Fitting a nanobody to a mixed polar and hydrophobic site on a DUF3343 protein

A surface that mixes charged and oily side chains poses an awkward chemical problem. A binder gains by covering the hydrocarbon, but any charge or amide it covers loses contact with water and needs a new partner. The site here, on a DUF3343 domain-containing protein from Brachyspira, was of that kind: helices and nearby loops with leucine, isoleucine and valine set among glutamate, lysine and asparagine. Every structure and binding effect described here came from computation, not measurement.

The target sequence was: MIKIINKGLKRFYMIEKNEKRLIITFNTTTDVLRAEKVFKENNILGKIISIPSEISAGCGLTWESKIELREVLIKILKENNIEYDNIYEINK

The starting nanobody was: DVQLVESGGGLVQPGGSLRLSCAASESIVSTYSMAWYRQGPGEQRELVAVILIGGSLWYADSVKGRFTISRDNAKNMVYLLMSNLRPEDTAVYYCNRLLGEPWGQGTQVTVSS

Residues are numbered sequentially along each chain, not by an antibody scheme. In the starting model, the binder's CDR1 lay against the target's Asn42 and Asn43, CDR2 reached from Asn42 to the helix running from Glu71 to Glu79, and CDR3 met the target's Lys66 and Leu69. In each round a script made one change to the baseline, meaning the best design up to then.

Round 1 put glutamine in place of the binder's Gly54, a CDR2 residue that only grazed the target's Asn42. The change was predicted to be helpful, and it became part of the baseline. The glutamine also made only marginal contact with Asn42, so the contacts did not explain the gain. An amide may simply have suited this polar edge of the site.

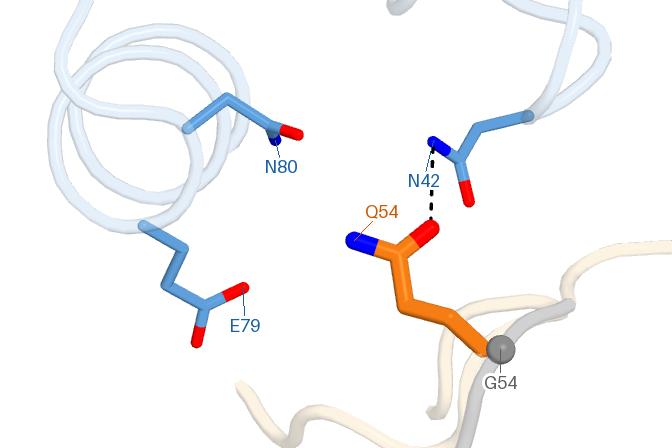
Glutamine (new side chain, orange) in place of the binder's Gly54 (old residue, gray), with the target's Asn42, Glu79 and Asn80 in blue. In every panel, a dashed line is a polar contact in that particular model; the text goes by what most predictions agree on, which may be fewer bonds.

Round 2 tried isoleucine in place of the binder's new Gln54, with its faint contact to the target's Asn42. This was predicted to be harmful, so glutamine stayed. Isoleucine brushed Asn42 just as lightly. Possibly a branched hydrocarbon, unable to form side-chain hydrogen bonds, was a poorer match for the polar surroundings.

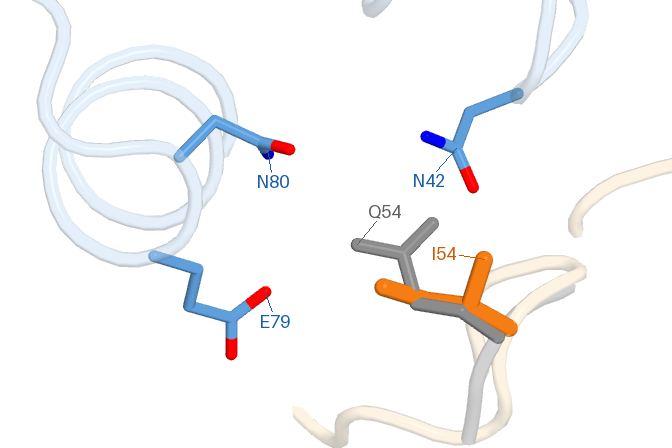
Isoleucine in place of the binder's Gln54, shown with the target's Asn42, Glu79 and Asn80.

In round 3, phenylalanine went in place of the binder's Trp58. In the baseline this CDR2 tryptophan lay against the target's Glu71, Val72 and Lys75 and hydrogen-bonded to Glu71. The substitution was predicted to be deleterious and was dropped. Phenylalanine still met Glu71 and Val72 but lost the hydrogen bond and the Lys75 contact, and closer packing of the binder's Gln54 against the target's Asn42 did not compensate. The smaller ring probably lacked both the reach of the indole and its NH donor.

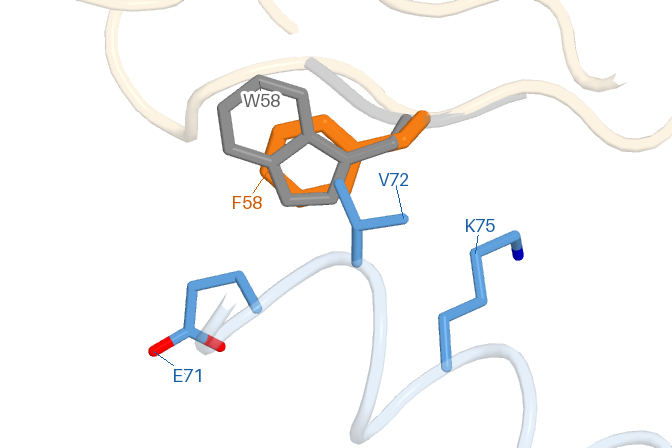
Phenylalanine in place of the binder's Trp58, beside the target's Glu71, Val72 and Lys75.

Round 4 placed glycine in place of the binder's Ser56, a CDR2 residue hydrogen-bonded to the target's Glu79. The change, predicted to be harmful, was not kept. Glycine held no lasting contact with the target, although the binder's Gln54 again settled against the target's Asn42. Removing the side chain likely cost the loop a point of attachment to the helix.

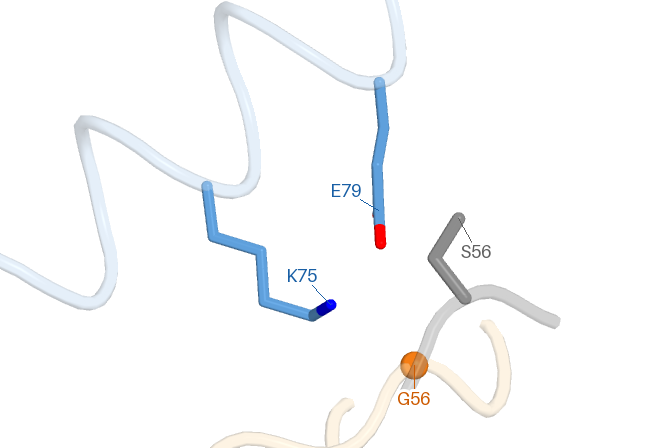
Glycine in place of the binder's Ser56, with the target's Lys75 and Glu79.

Round 5 brought phenylalanine in place of the binder's Leu52, in CDR2, which rested against the target's Ile76. This was predicted to be strongly deleterious and was discarded. The variant could not be placed on the target with confidence, so there were no new contacts to interpret. Since both residues are hydrophobic, shape was the likelier problem, with a broad, flat ring fitting badly where leucine had sat.

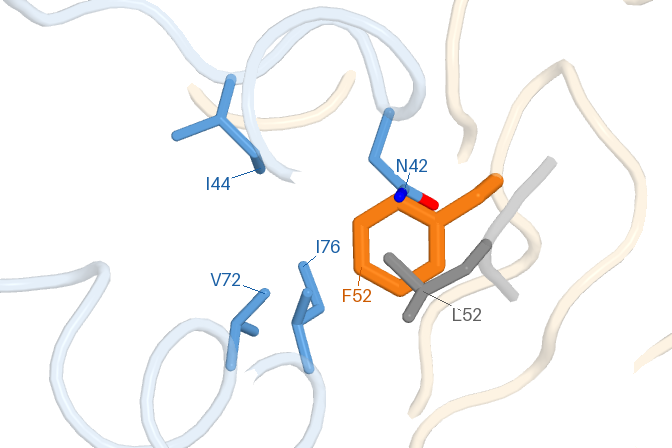
Phenylalanine in place of the binder's Leu52, among the target's Asn42, Ile44, Val72 and Ile76.

Round 6 returned to the binder's Trp58, which spanned the target's Glu71, Val72 and Lys75, and put serine in its place. It was predicted to be very harmful, and tryptophan remained. No reliable binding arrangement emerged. Serine can donate a hydrogen bond, but it was presumably far too short to cover the valine and the hydrocarbon stems of the charged residues.

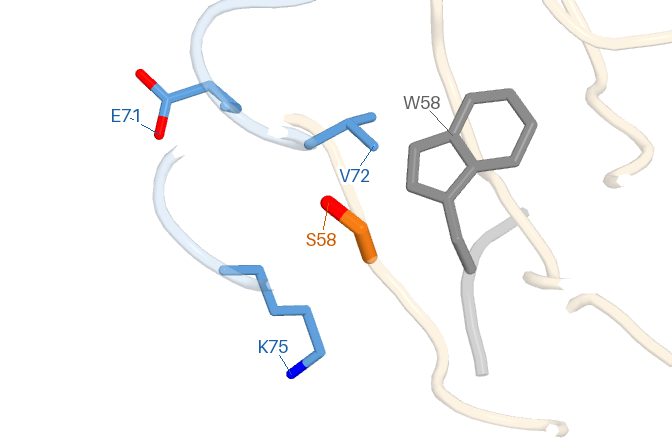
Serine in place of the binder's Trp58, shown with the target's Glu71, Val72 and Lys75.

For round 7 the change was tryptophan in place of the binder's Leu98, a CDR3 residue in contact with the target's Leu69. Predicted to be severely deleterious, it went no further. The position of the nanobody became uncertain. A plausible reading is that the leucines had fitted closely, leaving no room for an indole.

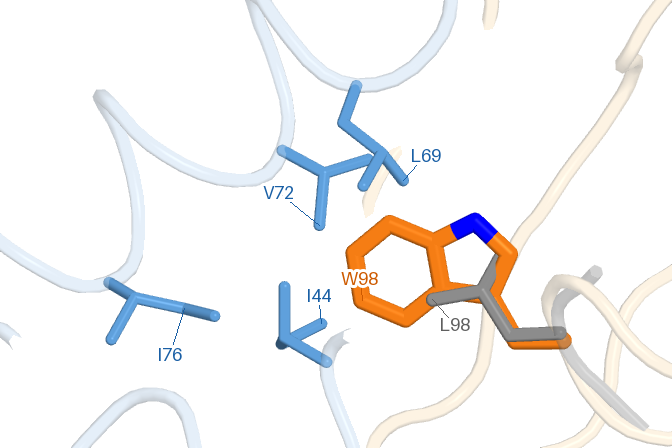
Tryptophan in place of the binder's Leu98, overlaid on the earlier design's pose, with the target's Ile44, Leu69, Val72 and Ile76.

Round 8 used glycine in place of the binder's Ser33, the CDR1 residue that hydrogen-bonded to the backbone of the target's Asn42. The change was predicted to be highly harmful and was rejected. The model no longer gave a trustworthy complex. A short side chain bonded to a backbone allows little play, so the serine may have helped fix the nanobody's position. Glycine could also have loosened the loop.

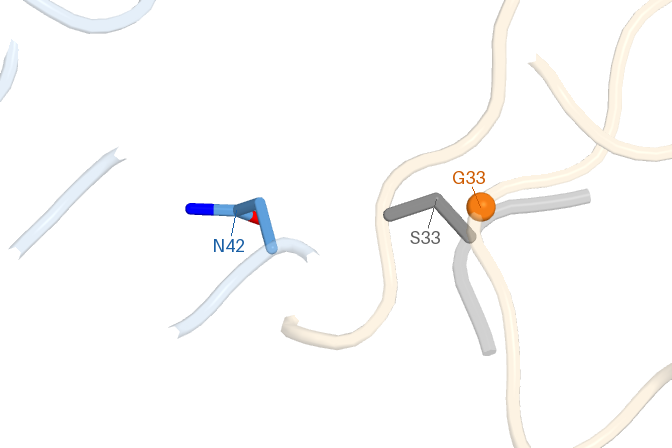
Glycine in place of the binder's Ser33, next to the target's Asn42.

Round 9 put alanine in place of the binder's Val50, a CDR2 residue just within reach of the target's Val72. This was predicted to be strongly deleterious, so the baseline stood. No dependable pose was found, and the loss of so light a contact hardly explained that. The valine may have supported neighboring binder side chains that did more of the touching.

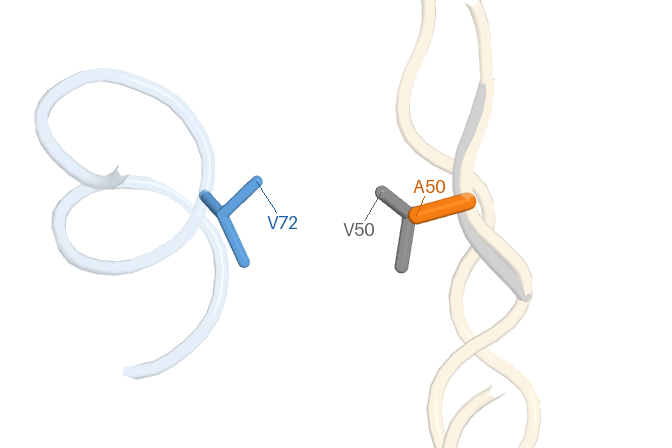
Alanine in place of the binder's Val50, superimposed on the earlier design's pose, with the target's Val72.

In round 10 it was tyrosine in place of the binder's Trp58, the residue that hydrogen-bonded to the target's Glu71 and also covered Val72 and Lys75. The swap was predicted to be harmful, though less so than serine, and was set aside. Its pose was too uncertain to assign contacts. Tyrosine has both a ring and a donor, but the donor points in a different direction. The variants at this position suggested that an aromatic ring preserved part of the fit, while the full benefit needed the indole's size and geometry.

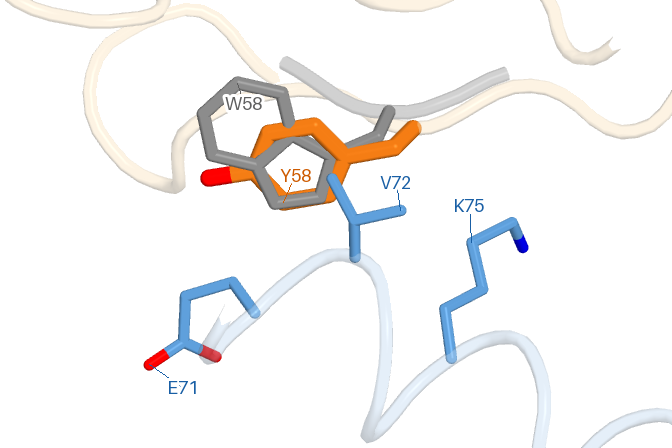
Tyrosine in place of the binder's Trp58, alongside the target's Glu71, Val72 and Lys75.

Round 11 introduced threonine in place of the binder's Leu98, the partner of the target's Leu69. That was predicted to be very deleterious, and leucine was retained. The variant had no well-defined placement. With a larger residue and now a shorter, polar one both faring badly, the position appeared to need a hydrophobic side chain of about leucine's size.

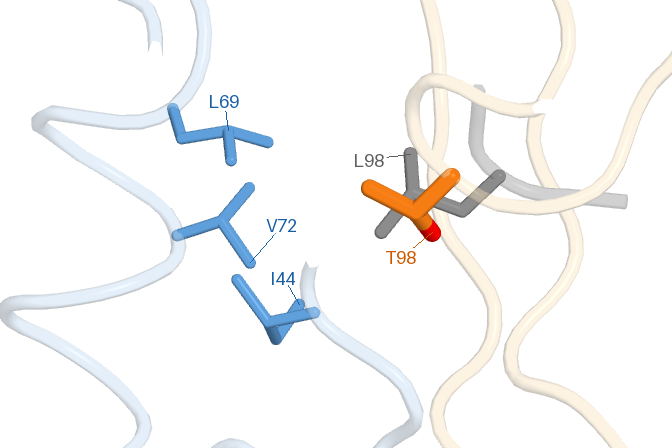
Threonine in place of the binder's Leu98, with the target's Ile44, Leu69 and Val72.

Round 12 tried tyrosine in place of the binder's Leu52, which lay against the target's Ile76. It was predicted to be severely harmful and was not adopted. As with phenylalanine, no convincing complex resulted. The added hydroxyl brought no rescue, consistent with a space poorly shaped for a ring.

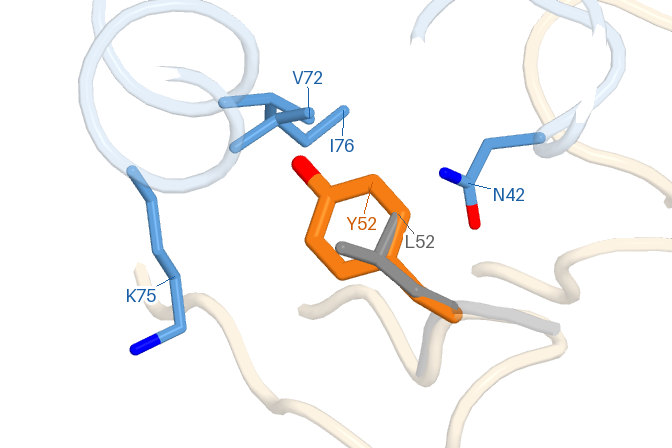
Tyrosine in place of the binder's Leu52, laid over the earlier design's pose, with the target's Asn42, Val72, Lys75 and Ile76.

Round 13 put methionine in place of the binder's Ser56, the hydrogen-bond partner of the target's Glu79. The change was predicted to be strongly beneficial and joined Gln54 in the baseline. Methionine gave up the hydrogen bond but lay along the target's Lys75, Ile76 and Glu79. Meanwhile the binder's Gln54 gained a hydrogen bond to the target's Glu41, along with packing and a backbone hydrogen bond at Asn42.

Lysine and glutamate carry hydrocarbon stems beneath their charged tips, and a flexible methionine can cover these together with the isoleucine. That probably outweighed the serine's bond, and it agreed with round 4, where glycine lost the bond and offered nothing in exchange. Some of the gain may also have come through the better-seated glutamine.

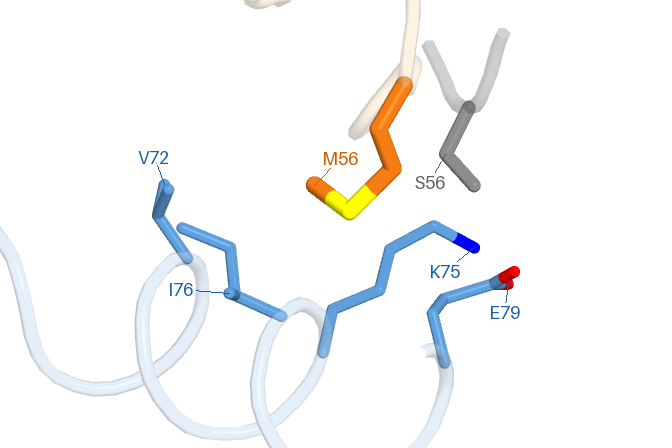
Methionine in place of the binder's Ser56, with the target's Val72, Lys75, Ile76 and Glu79.

In round 14, glutamine went in place of the binder's Leu52, which by then touched the target's Asn42 as well as Ile76. This was predicted to be highly deleterious, and the baseline was left as it was. The nanobody could not be positioned reliably. Glutamine is near leucine in size, but it would have set an amide against the isoleucine. Taken with the aromatic variants, this suggested that both shape and hydrophobicity mattered here.

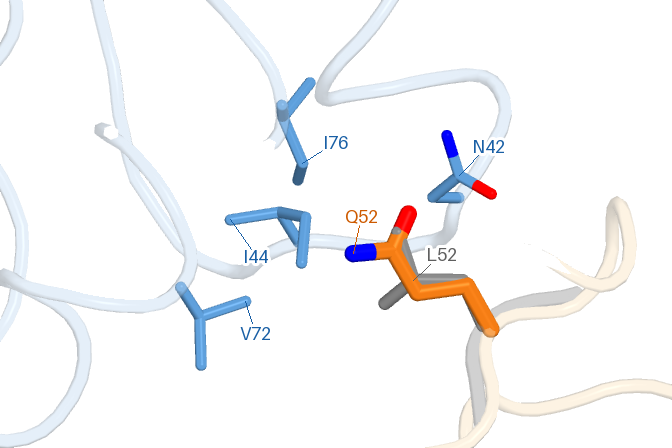
Glutamine in place of the binder's Leu52, overlaid on the earlier design's pose, with the target's Asn42, Ile44, Val72 and Ile76.

Round 15 brought methionine in place of the binder's Gly100, a CDR3 residue with no consistent target contact. The substitution was predicted to be helpful and was carried forward. The new side chain reached the target's Leu45, on a loop. It likely extended the hydrophobic contact from a position that had room to spare.

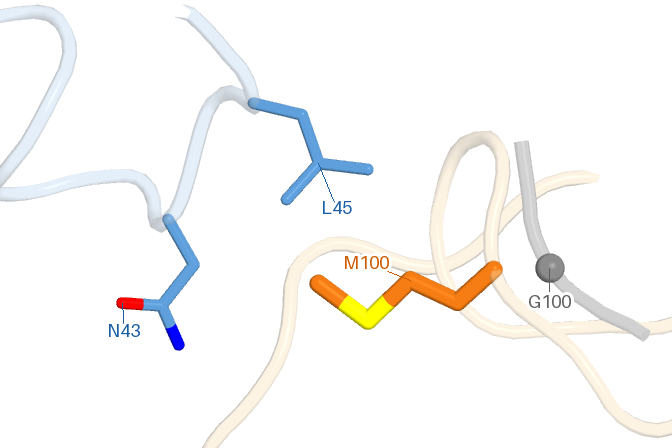
Methionine in place of the binder's Gly100, near the target's Asn43 and Leu45.

Round 16 placed tryptophan in place of the binder's Val50, which only skimmed the target's Val72. It was predicted to be very harmful and was discarded. Again the model offered no credible pose. Since alanine had also done badly, valine probably filled a confined space, where less bulk left a gap and much more caused crowding.

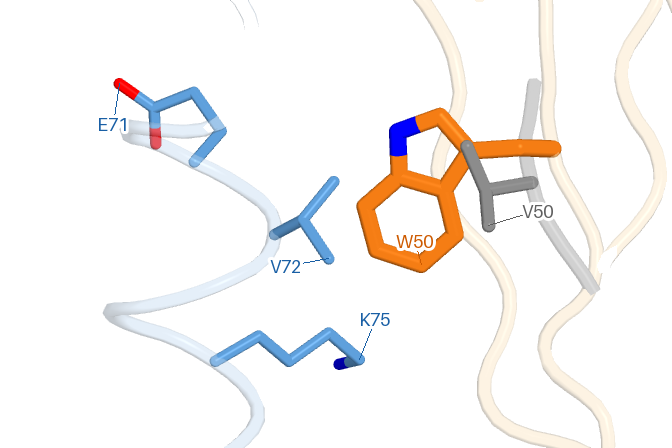
Tryptophan in place of the binder's Val50, shown with the target's Glu71, Val72 and Lys75.

The best design overall therefore had glutamine in place of Gly54, methionine in place of Ser56 and methionine in place of Gly100. It was predicted to bind far better than the starting nanobody, and its interface was modelled with confidence.

Its sequence was: DVQLVESGGGLVQPGGSLRLSCAASESIVSTYSMAWYRQGPGEQRELVAVILIQGMLWYADSVKGRFTISRDNAKNMVYLLMSNLRPEDTAVYYCNRLLMEPWGQGTQVTVSS

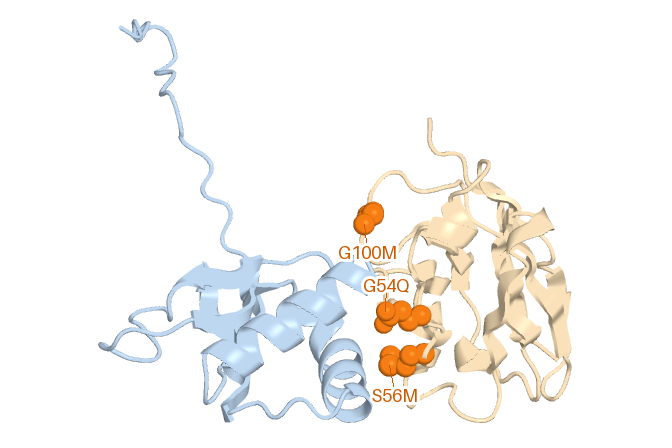
The whole final complex, with the target in pale blue, the binder in pale orange and the side chains that differ from the start as orange spheres.

For this target, the predictions favored a close-fitting hydrophobic center: the binder's Leu52 against the target's Ile76, Leu98 against its Leu69, and Val50 beside its Val72. Along the helix they favored side chains long or broad enough to cover the stems of charged residues, with the binder's Trp58 across the target's Glu71, Val72 and Lys75, and Met56 across its Lys75, Ile76 and Glu79. The binder's Met100 added hydrophobic reach to the target's Leu45. Around the target's Glu41 and Asn42, the preference was for hydrogen-bonding partners, supplied by the binder's Ser33 and Gln54.

The binder's Thr31, Tyr32, Ile53, Leu57 and Leu99 also contacted the target, and its framework Asp61 sat near the like-charged Glu71 of the target, but none of these was varied. The predictions argued against aromatic or polar replacements for the binder's Leu52 and Leu98, resizing Val50, shrinking Trp58, isoleucine at position 54, and glycine at 33 or 56. They favored adding side-chain length at positions that began as glycine or serine, namely 54, 56 and 100, with chemistry matched to the target surface opposite.